# Mutating a nanobody against a Bacteroidota response regulator

The target is a response regulator receiver protein from Bacteroidota, possibly one domain of a longer chain. The site is a surface where two helices flank a beta strand, mixing charged side chains with hydrophobic ones.

The target sequence: MKEVSILYICRNADIVDTMVRVINKTENWKGVGVQTDDQAMEIFSENNFDIILLGSGIEDASEKRLRSYFTSRCEDVIVIQHYGGGSGLLQTEILQALSQKE

The starting binder, a nanobody (VHH): QVQLQESGGGLVQAGGSLRLSCAASGSSISDSQVGWYRQAPGKQRELVAVIAKGITWLADSVKGRFTISRDNAKNTVYLQMDSLRPEDTAVYYCNANIVELDSGSYWGQGTQVTVSS

The predicted pose of the binder on its target:
């Protein structure tokens, strides 16, 4: 299975910490987590990502801005809204999104 | 016990260079997200660089002057700081999200960087 690169964005630092640990502990996944829109856009411009994962607390205006920014620069990137505060369904959500891309 | 220890700070003239080290003990940081933050007097702590599993980022304020790298054999992350400016003066902290642990992030004690004009 090819390596999956994930950018995680969430306003809550503790949730970012938890999600990034889960992502980087997962075989064939690599990820980075940030809290602000500007950090996310800067990291995206310098790296390649398969998945952008929007965490809880991301405002509707930010979601629209981020989706527009990422998709205008990479048509293949998948942007997912991850609802809820934990990592319990993360693997299912990622695998489902990747299967749709095939 | 997981510990992070920063080193490499000091006094340097504008235009000079320093290399900061964040050495981890008690657990591997090879797959972990490690960030360098800085805090100048009277200001909030700001993130200036991140290295994660195959991913790096530098804030616009330091891009082109700073470089972040990892040496897994030494369990250490480096921040190479070139073309230093007086506005880079701050206490620099490393923060690590340890993959092998179920608890929060870990912080070093900080190392002072002072850039004279």
């Amino acid at each position: 299975m090819k390596e999956v690169s994930i950018l995680y964005i969430c306003r809550n630092a503790d949730i970012v910490d938890t999600m990034v640990r889960v992502i980087n502990k997962t075989e064939n996944w690599k990820g980075v987590g940030v809290q602000t829109d500007d950090q996310a856009m800067e990291i995206f411009s310098e790296n390649n990502f398969d998945i952008i994962l929007l965490g809880s607390g991301i405002e509707d205006a930010s979601e629209k801005r981020l989706r527009s920014y990422f998709t205008s620069r990479c048509e293949d990137v998948i942007v997912i809204q991850h609802y809820g505060g934990g990592s319990g369904l993360l693997q299912t959500e990622i695998l489902q999104a990747l299967s749709q891309k095939e | 016990q997981v510990q992070l220890q920063e080193s490499g700070g000091g006094l340097v003239q504008a235009g000079g260079s320093l290399r900061l080290s964040c050495a981890a003990s008690g657990s591997s940081i090879s797959d972990s997200q490690v960030g360098w933050y800085r805090q100048a007097p009277g200001k909030q702590r700001e993130l200036v660089a991140v290295i994660a599993k195959g991913i790096t980022w530098l804030a616009d304020s330091v891009k082109g002057r700073f470089t972040i790298s990892r040496d897994n054999a030494k369990n250490t992350v480096y921040l190479q700081m070139d073309s230093l400016r007086p506005e880079d003066t701050a206490v620099y902290y490393c923060n690590a999200n340890i993959v092998e642990l179920d608890s929060g992030s870990y912080w070093g004690q900080g190392t002072q960087v002072t850039v004279s004009s």

Residues are numbered sequentially along each chain, not by an antibody scheme. Every structure and outcome here is computed, with nothing measured at the bench.

At the start, the nanobody's CDR1 and CDR2 loops meet the target strand around Val32. CDR3 lies against the helix carrying Asp17, Val20 and Arg21, while CDR2 and nearby framework residues reach the helix carrying Glu42 and Glu46. Each round mutates the working design, the best one so far, and is compared with it.

## Round 1: T56S

The binder's Thr56, in CDR2, hydrogen bonds through its backbone to the target's Asn47. With serine there, the design ranks about the same, and the mutation is not kept.

Ser56 makes the same backbone bond, which suggests that threonine's methyl group adds little. A backbone bond from the binder's Ser103 to the target's Arg21 disappears without evident cost.

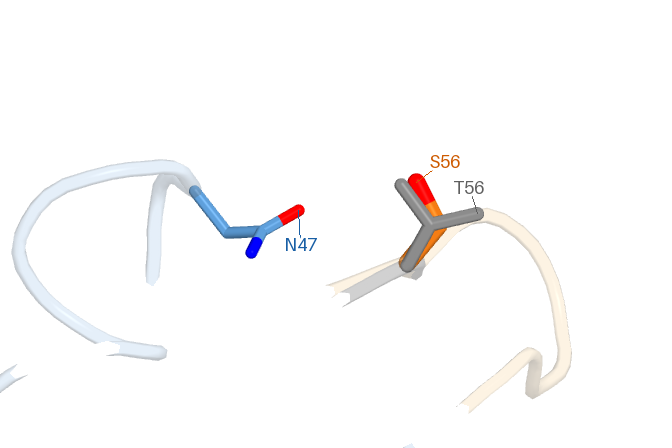
T56S beside the target's Asn47, with the old side chain in gray, the new one in orange and target residues in blue. Each close-up shows one of several predicted models, with close polar atoms joined by dashes; the text goes by what most predictions agree on, which may be fewer bonds.

## Round 2: V50T, I55K and S103T

In CDR2, Val50 grazes the target's Val32, and Ile55 packs against Lys30, Gly31, Val32 and Phe49. Ser103, in CDR3, has its backbone bond to Arg21. The triple mutant ranks far lower and is dropped.

No reliable binding pose is predicted. I55K is a plausible culprit, since it puts a positive charge on a largely hydrophobic patch beside the target's Lys30, but its effect cannot be separated from the other two.

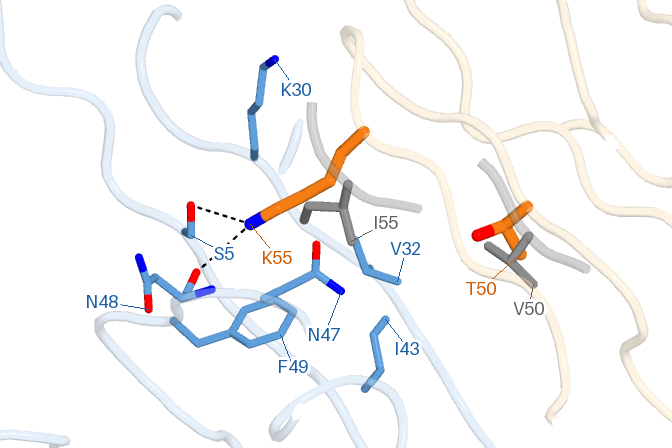
I55K and V50T, with target residues including Lys30, Val32, Ile43 and Phe49.

## Round 3: Q33N

Gln33, in CDR1, rests on the target's Val20 and Val32 and hydrogen bonds to the backbone of Gly33. Shortening it to asparagine ranks far lower, so glutamine stays.

The variant has no dependable placement on the target. Asparagine keeps the amide but is one methylene shorter, perhaps too short to reach the strand while covering the valines.

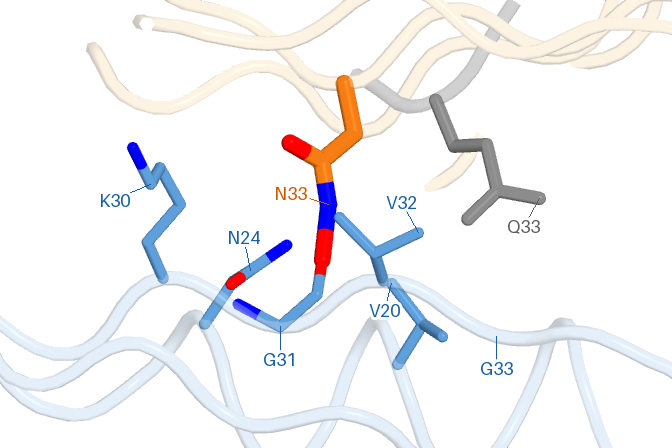
Q33N near the target's Val20, Val32 and Gly33.

## Round 4: A52P

The binder's Ala52, in CDR2, packs against the target's Val32. Proline ranks far lower and is set aside.

The prediction settles on no convincing complex. Proline restricts the backbone and removes its amide hydrogen, which may distort the loop that presents the binder's Lys53 and Ile55.

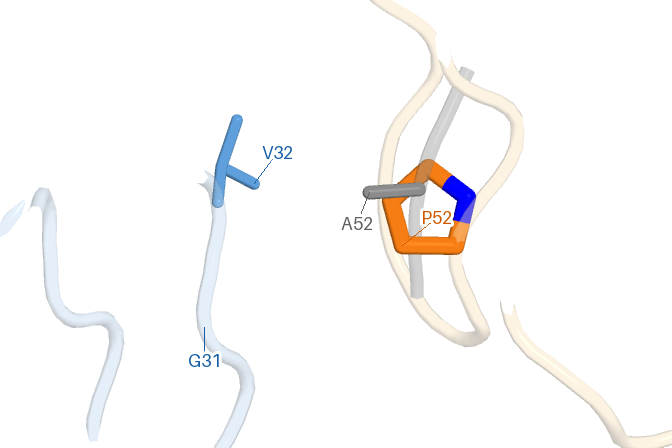
A52P beside the target's Gly31 and Val32.

## Round 5: S105H

Ser105, in CDR3, only brushes the target's Asp17. The histidine variant ranks lower, leaving the working design unchanged.

His105 packs against Asp17, and the binder's Asn97 gains a hydrogen bond to Arg21 while Ser103 loses its own. The added contact does not pay off, possibly because a ring suits this spot less well than a small hydroxyl.

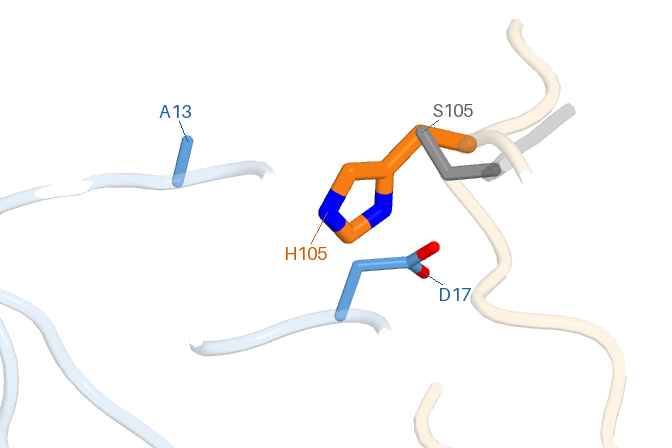
S105H with the target's Ala13 and Asp17.

## Round 6: V99R, G104Y and S105R

All three positions are in CDR3. Val99 packs on the target's Asn24 and Lys25, Gly104 lightly touches Asp17 and Arg21, and Ser105 skims Asp17. Together the mutations rank far lower, and none is kept.

No trustworthy pose emerges. The added bulk may crowd the loop, and Arg99 could be repelled by the target's Arg21 and Lys25, though no single change can be blamed.

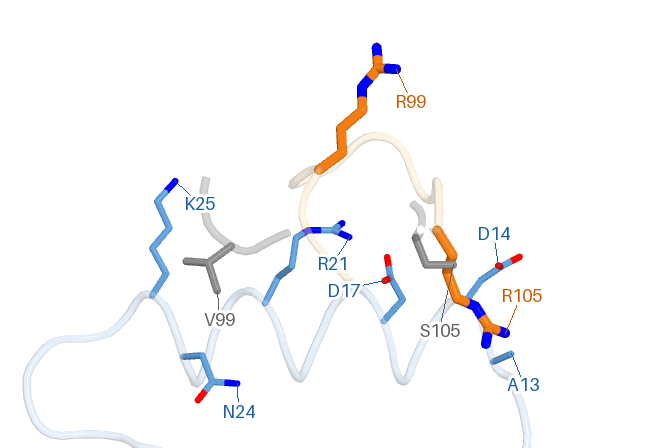
V99R and S105R, with the variant laid onto the earlier design's pose near the target's Asp17, Arg21, Asn24 and Lys25.

## Round 7: D31A, D102N and S103G

Asp31, in CDR1, barely reaches the target's Asn24, while Asp102 and Ser103 in CDR3 both bond to Arg21 through their backbones. The ranking is essentially unchanged, and the working design stays as it is.

Ala31 still grazes Asn24, Asn102 has no steady contact, and Gly103 only brushes Arg21. The binder's Leu101 also loses its backbone bond to Arg21. Shedding all this at no clear cost suggests that these bonds contribute little.

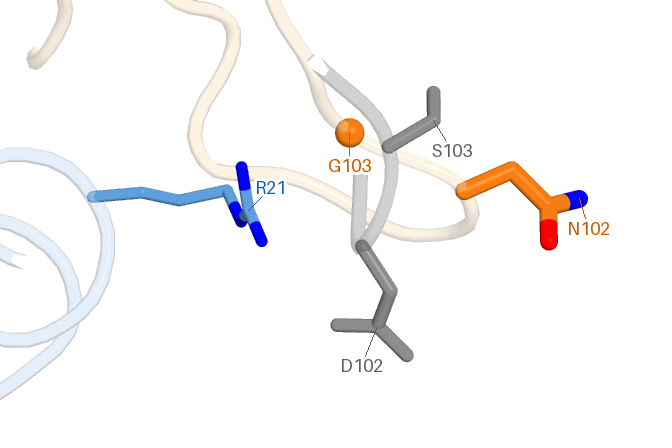
S103G and D102N near the target's Arg21, with the old binder laid onto the new pose.

## Round 8: S105F

The binder's Ser105, in faint contact with the target's Asp17, now becomes phenylalanine. This design ranks lower and is discarded.

Phe105 packs on Ala13 and Asp17. As with histidine, a ring touches more of the target yet fares worse, perhaps because it shields the aspartate's charge from water.

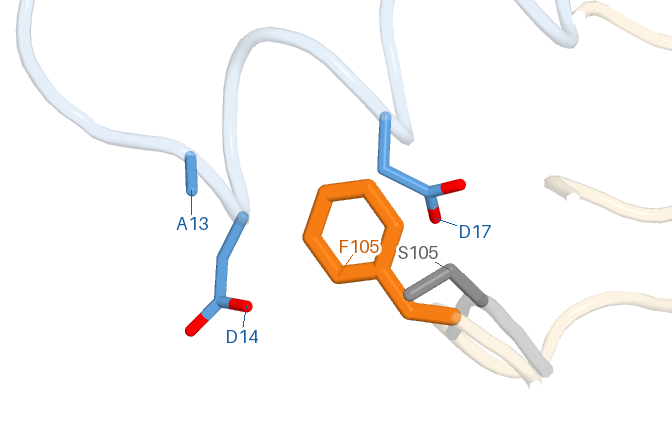
S105F with the target's Ala13, Asp14 and Asp17.

## Round 9: L58F

Leu58, in CDR2, sits at the fringe of the target's Glu42 and Glu46. Phenylalanine ranks lower, so leucine remains.

Phe58 only grazes Glu46. A larger hydrophobic group probably has little to gain at this acidic edge, although such slight contacts do not really explain the decline.

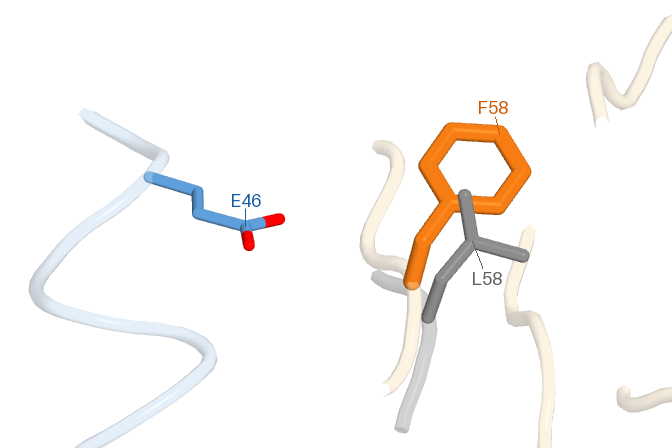
L58F near the target's Glu46.

## Round 10: S105D

This mutation puts aspartate in place of the binder's Ser105, which lightly touches the target's Asp17. The result ranks far lower and is not carried forward.

The binder can no longer be placed with confidence. Repulsion between neighbouring carboxylates is the likely reason, a penalty the uncharged rings would not pay.

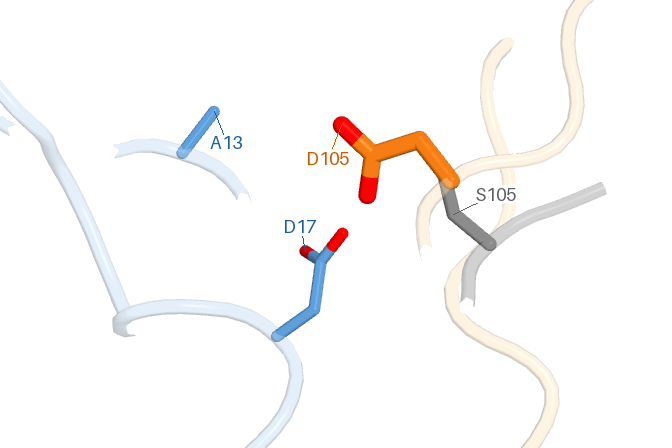
S105D beside the target's Ala13 and Asp17.

## Round 11: N97E

Asn97, in CDR3, hydrogen bonds to both the side chain and backbone of the target's Asp17, and packs against Asp17, Val20 and Arg21. With glutamate, the design ranks far lower and is dropped.

There is no credible pose to inspect. Glutamate might have paired with Arg21, but it would also press a negative charge against Asp17 and the nonpolar Val20, which plausibly costs more.

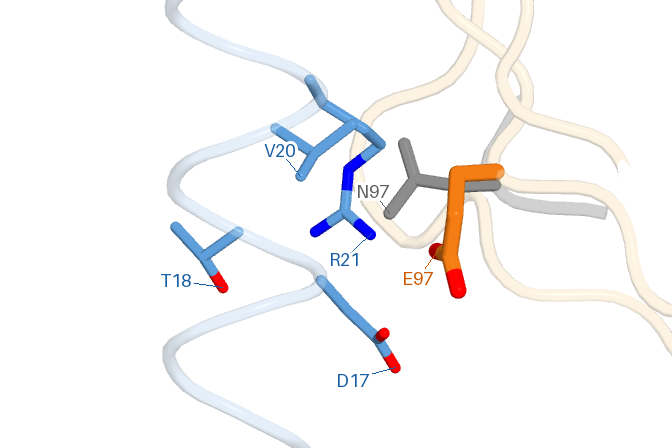
N97E among the target's Asp17, Thr18, Val20 and Arg21.

## Round 12: N97I

The same Asn97, with its hydrogen bonds to the target's Asp17 and its packing along that helix, changes to isoleucine. The variant ranks higher and becomes the working design.

Ile97 gives up the hydrogen bonds but still packs on Asp17, Val20 and Arg21. Ser103 also loses its backbone bond to Arg21. A hydrophobic side chain seems a better match for Val20 and the carbon stems of its charged neighbours, and it avoids the cost of stripping water from an amide.

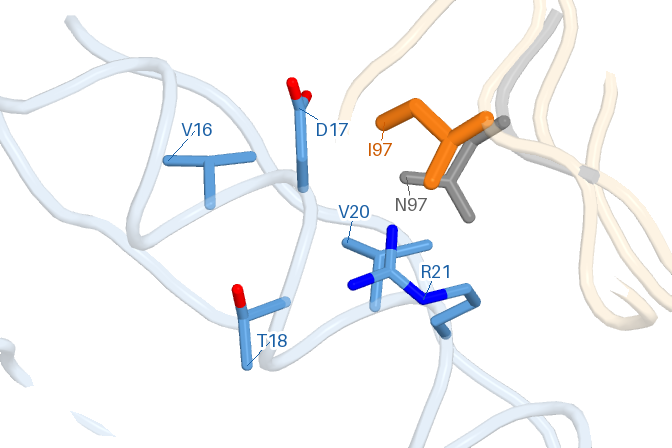
N97I with target residues including Asp17, Val20 and Arg21.

## Round 13: Q33M

Methionine replaces the binder's Gln33, which lies on the target's Val20 and Val32 and bonds to the Gly33 backbone. It ranks far lower, and glutamine is retained.

No well-defined complex is predicted. Methionine has similar reach but lacks the amide, while asparagine has the amide without the reach. The position therefore appears to need both.

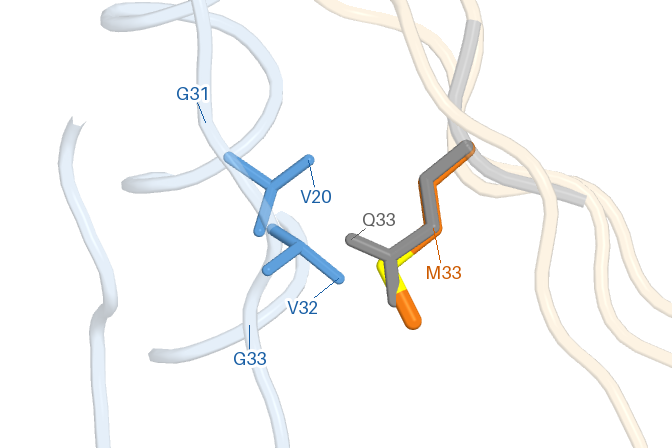
Q33M, with the variant laid onto the earlier design's pose near the target's Val20, Val32 and Gly33.

## Round 14: S103K

In the working design, Ser103 only skims the target's Arg21. Lysine ranks about level with it and is not adopted.

Lys103 likewise makes just passing contact. The side chain can probably point into solvent, keeping its charge clear of the arginine.

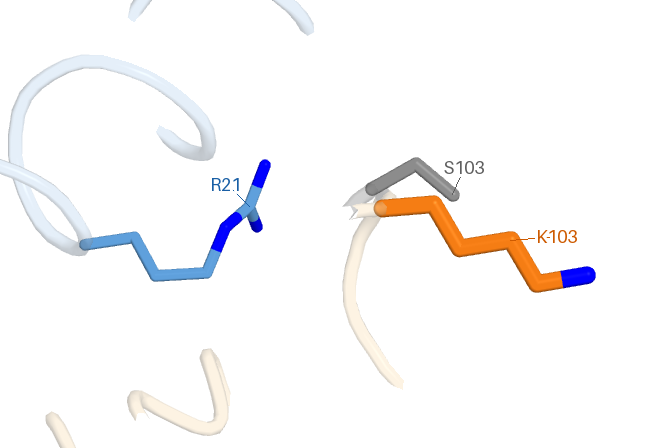
S103K near the target's Arg21.

## Round 15: I29L, A52V and L101R

Ile29, in CDR1, has no steady target contact. Ala52 packs on the target's Val32, and Leu101 bonds through its backbone to Arg21. The combination ranks higher, and all three mutations join the working design.

Val52 packs on Val32, while Leu29 and Arg101 make no lasting contact. The backbone bonds from the binder's Asp102 and Gly104 to Arg21 also go, and Val99 now packs on that arginine. Valine may fill the space over Val32 without proline's backbone restrictions, or CDR3 may settle better. The credit belongs to the set.

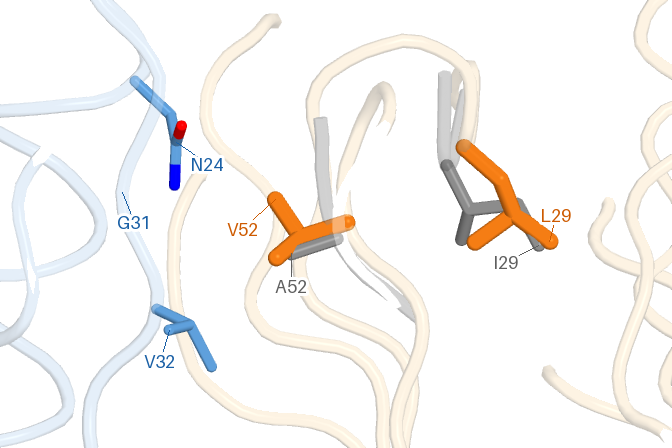
A52V and I29L, with the target's Asn24, Gly31 and Val32.

## Round 16: G54L, A59N and I97T

In CDR2, Gly54 lightly touches the target's Lys30 and Asn47, and Ala59 grazes Glu42. Ile97 packs on Asp17, Val20 and Arg21. This variant ranks far lower and is set aside.

Its pose is too uncertain to read. Threonine would weaken the hydrophobic packing at 97, and replacing glycine could strain the CDR2 turn, but neither effect is isolated.

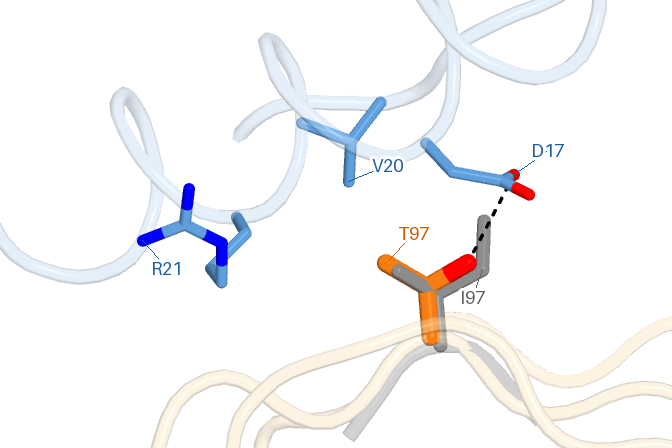
I97T with the target's Asp17, Val20 and Arg21.

## Round 17: L58E

The binder's Leu58, still only brushing the target's Glu42 and Glu46, becomes glutamate. The design ranks higher, and the mutation is kept.

Glu58 lies near the like-charged Glu46, so its own contacts do not explain the gain. However, the binder's Asp60 now packs on Glu42 and hydrogen bonds to it through its backbone. A water-friendly side chain at 58 may let this stretch sit better than leucine or phenylalanine does.

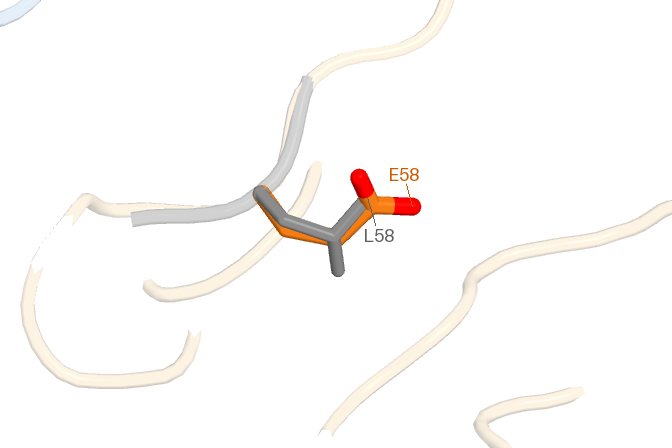
L58E, with no target residue close enough to be drawn.

## The final design

The best design overall carries I29L, A52V, L58E, N97I and L101R. It ranks far higher than the start, with a confidently predicted interface.

Its sequence: QVQLQESGGGLVQAGGSLRLSCAASGSSLSDSQVGWYRQAPGKQRELVAVIVKGITWEADSVKGRFTISRDNAKNTVYLQMDSLRPEDTAVYYCNAIIVERDSGSYWGQGTQVTVSS

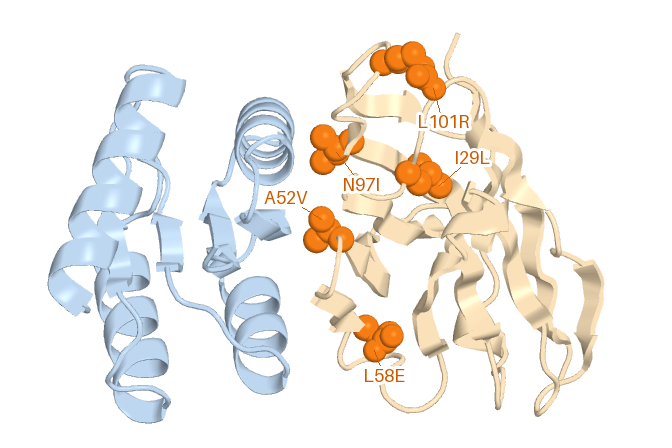
The whole final complex, with the target in pale blue, the binder in pale orange and side chains that differ from the start as orange spheres.

## What this target wants

The predictions favor a hydrophobic centre held by well-placed polar bonds. The binder's Val50, Val52 and Ile55 gather on the target's Val32, while Ile97 covers Val20 and the adjacent helix. Position 33 favors glutamine, whose amide reaches the target's Gly33 backbone.

Around that centre, the binder's Lys53 bonds to the backbones of Asn24 and Trp29, Trp57 packs on Gln39, Glu42 and Ile43, and Lys63 forms a salt bridge with Glu46. These persist in the models but are never mutated, so their importance is untested.

At the edges, the predictions favor glutamate over leucine or phenylalanine at 58, and a small serine at 105, which ends up hydrogen bonded to the target's Asp17. Position 103 looks tolerant, and the CDR3 backbone bonds to Arg21 appear dispensable. They disfavor acids at 97 and 105, rings at 105, proline at 52, and a shorter or nonpolar substitute for the binder's Gln33.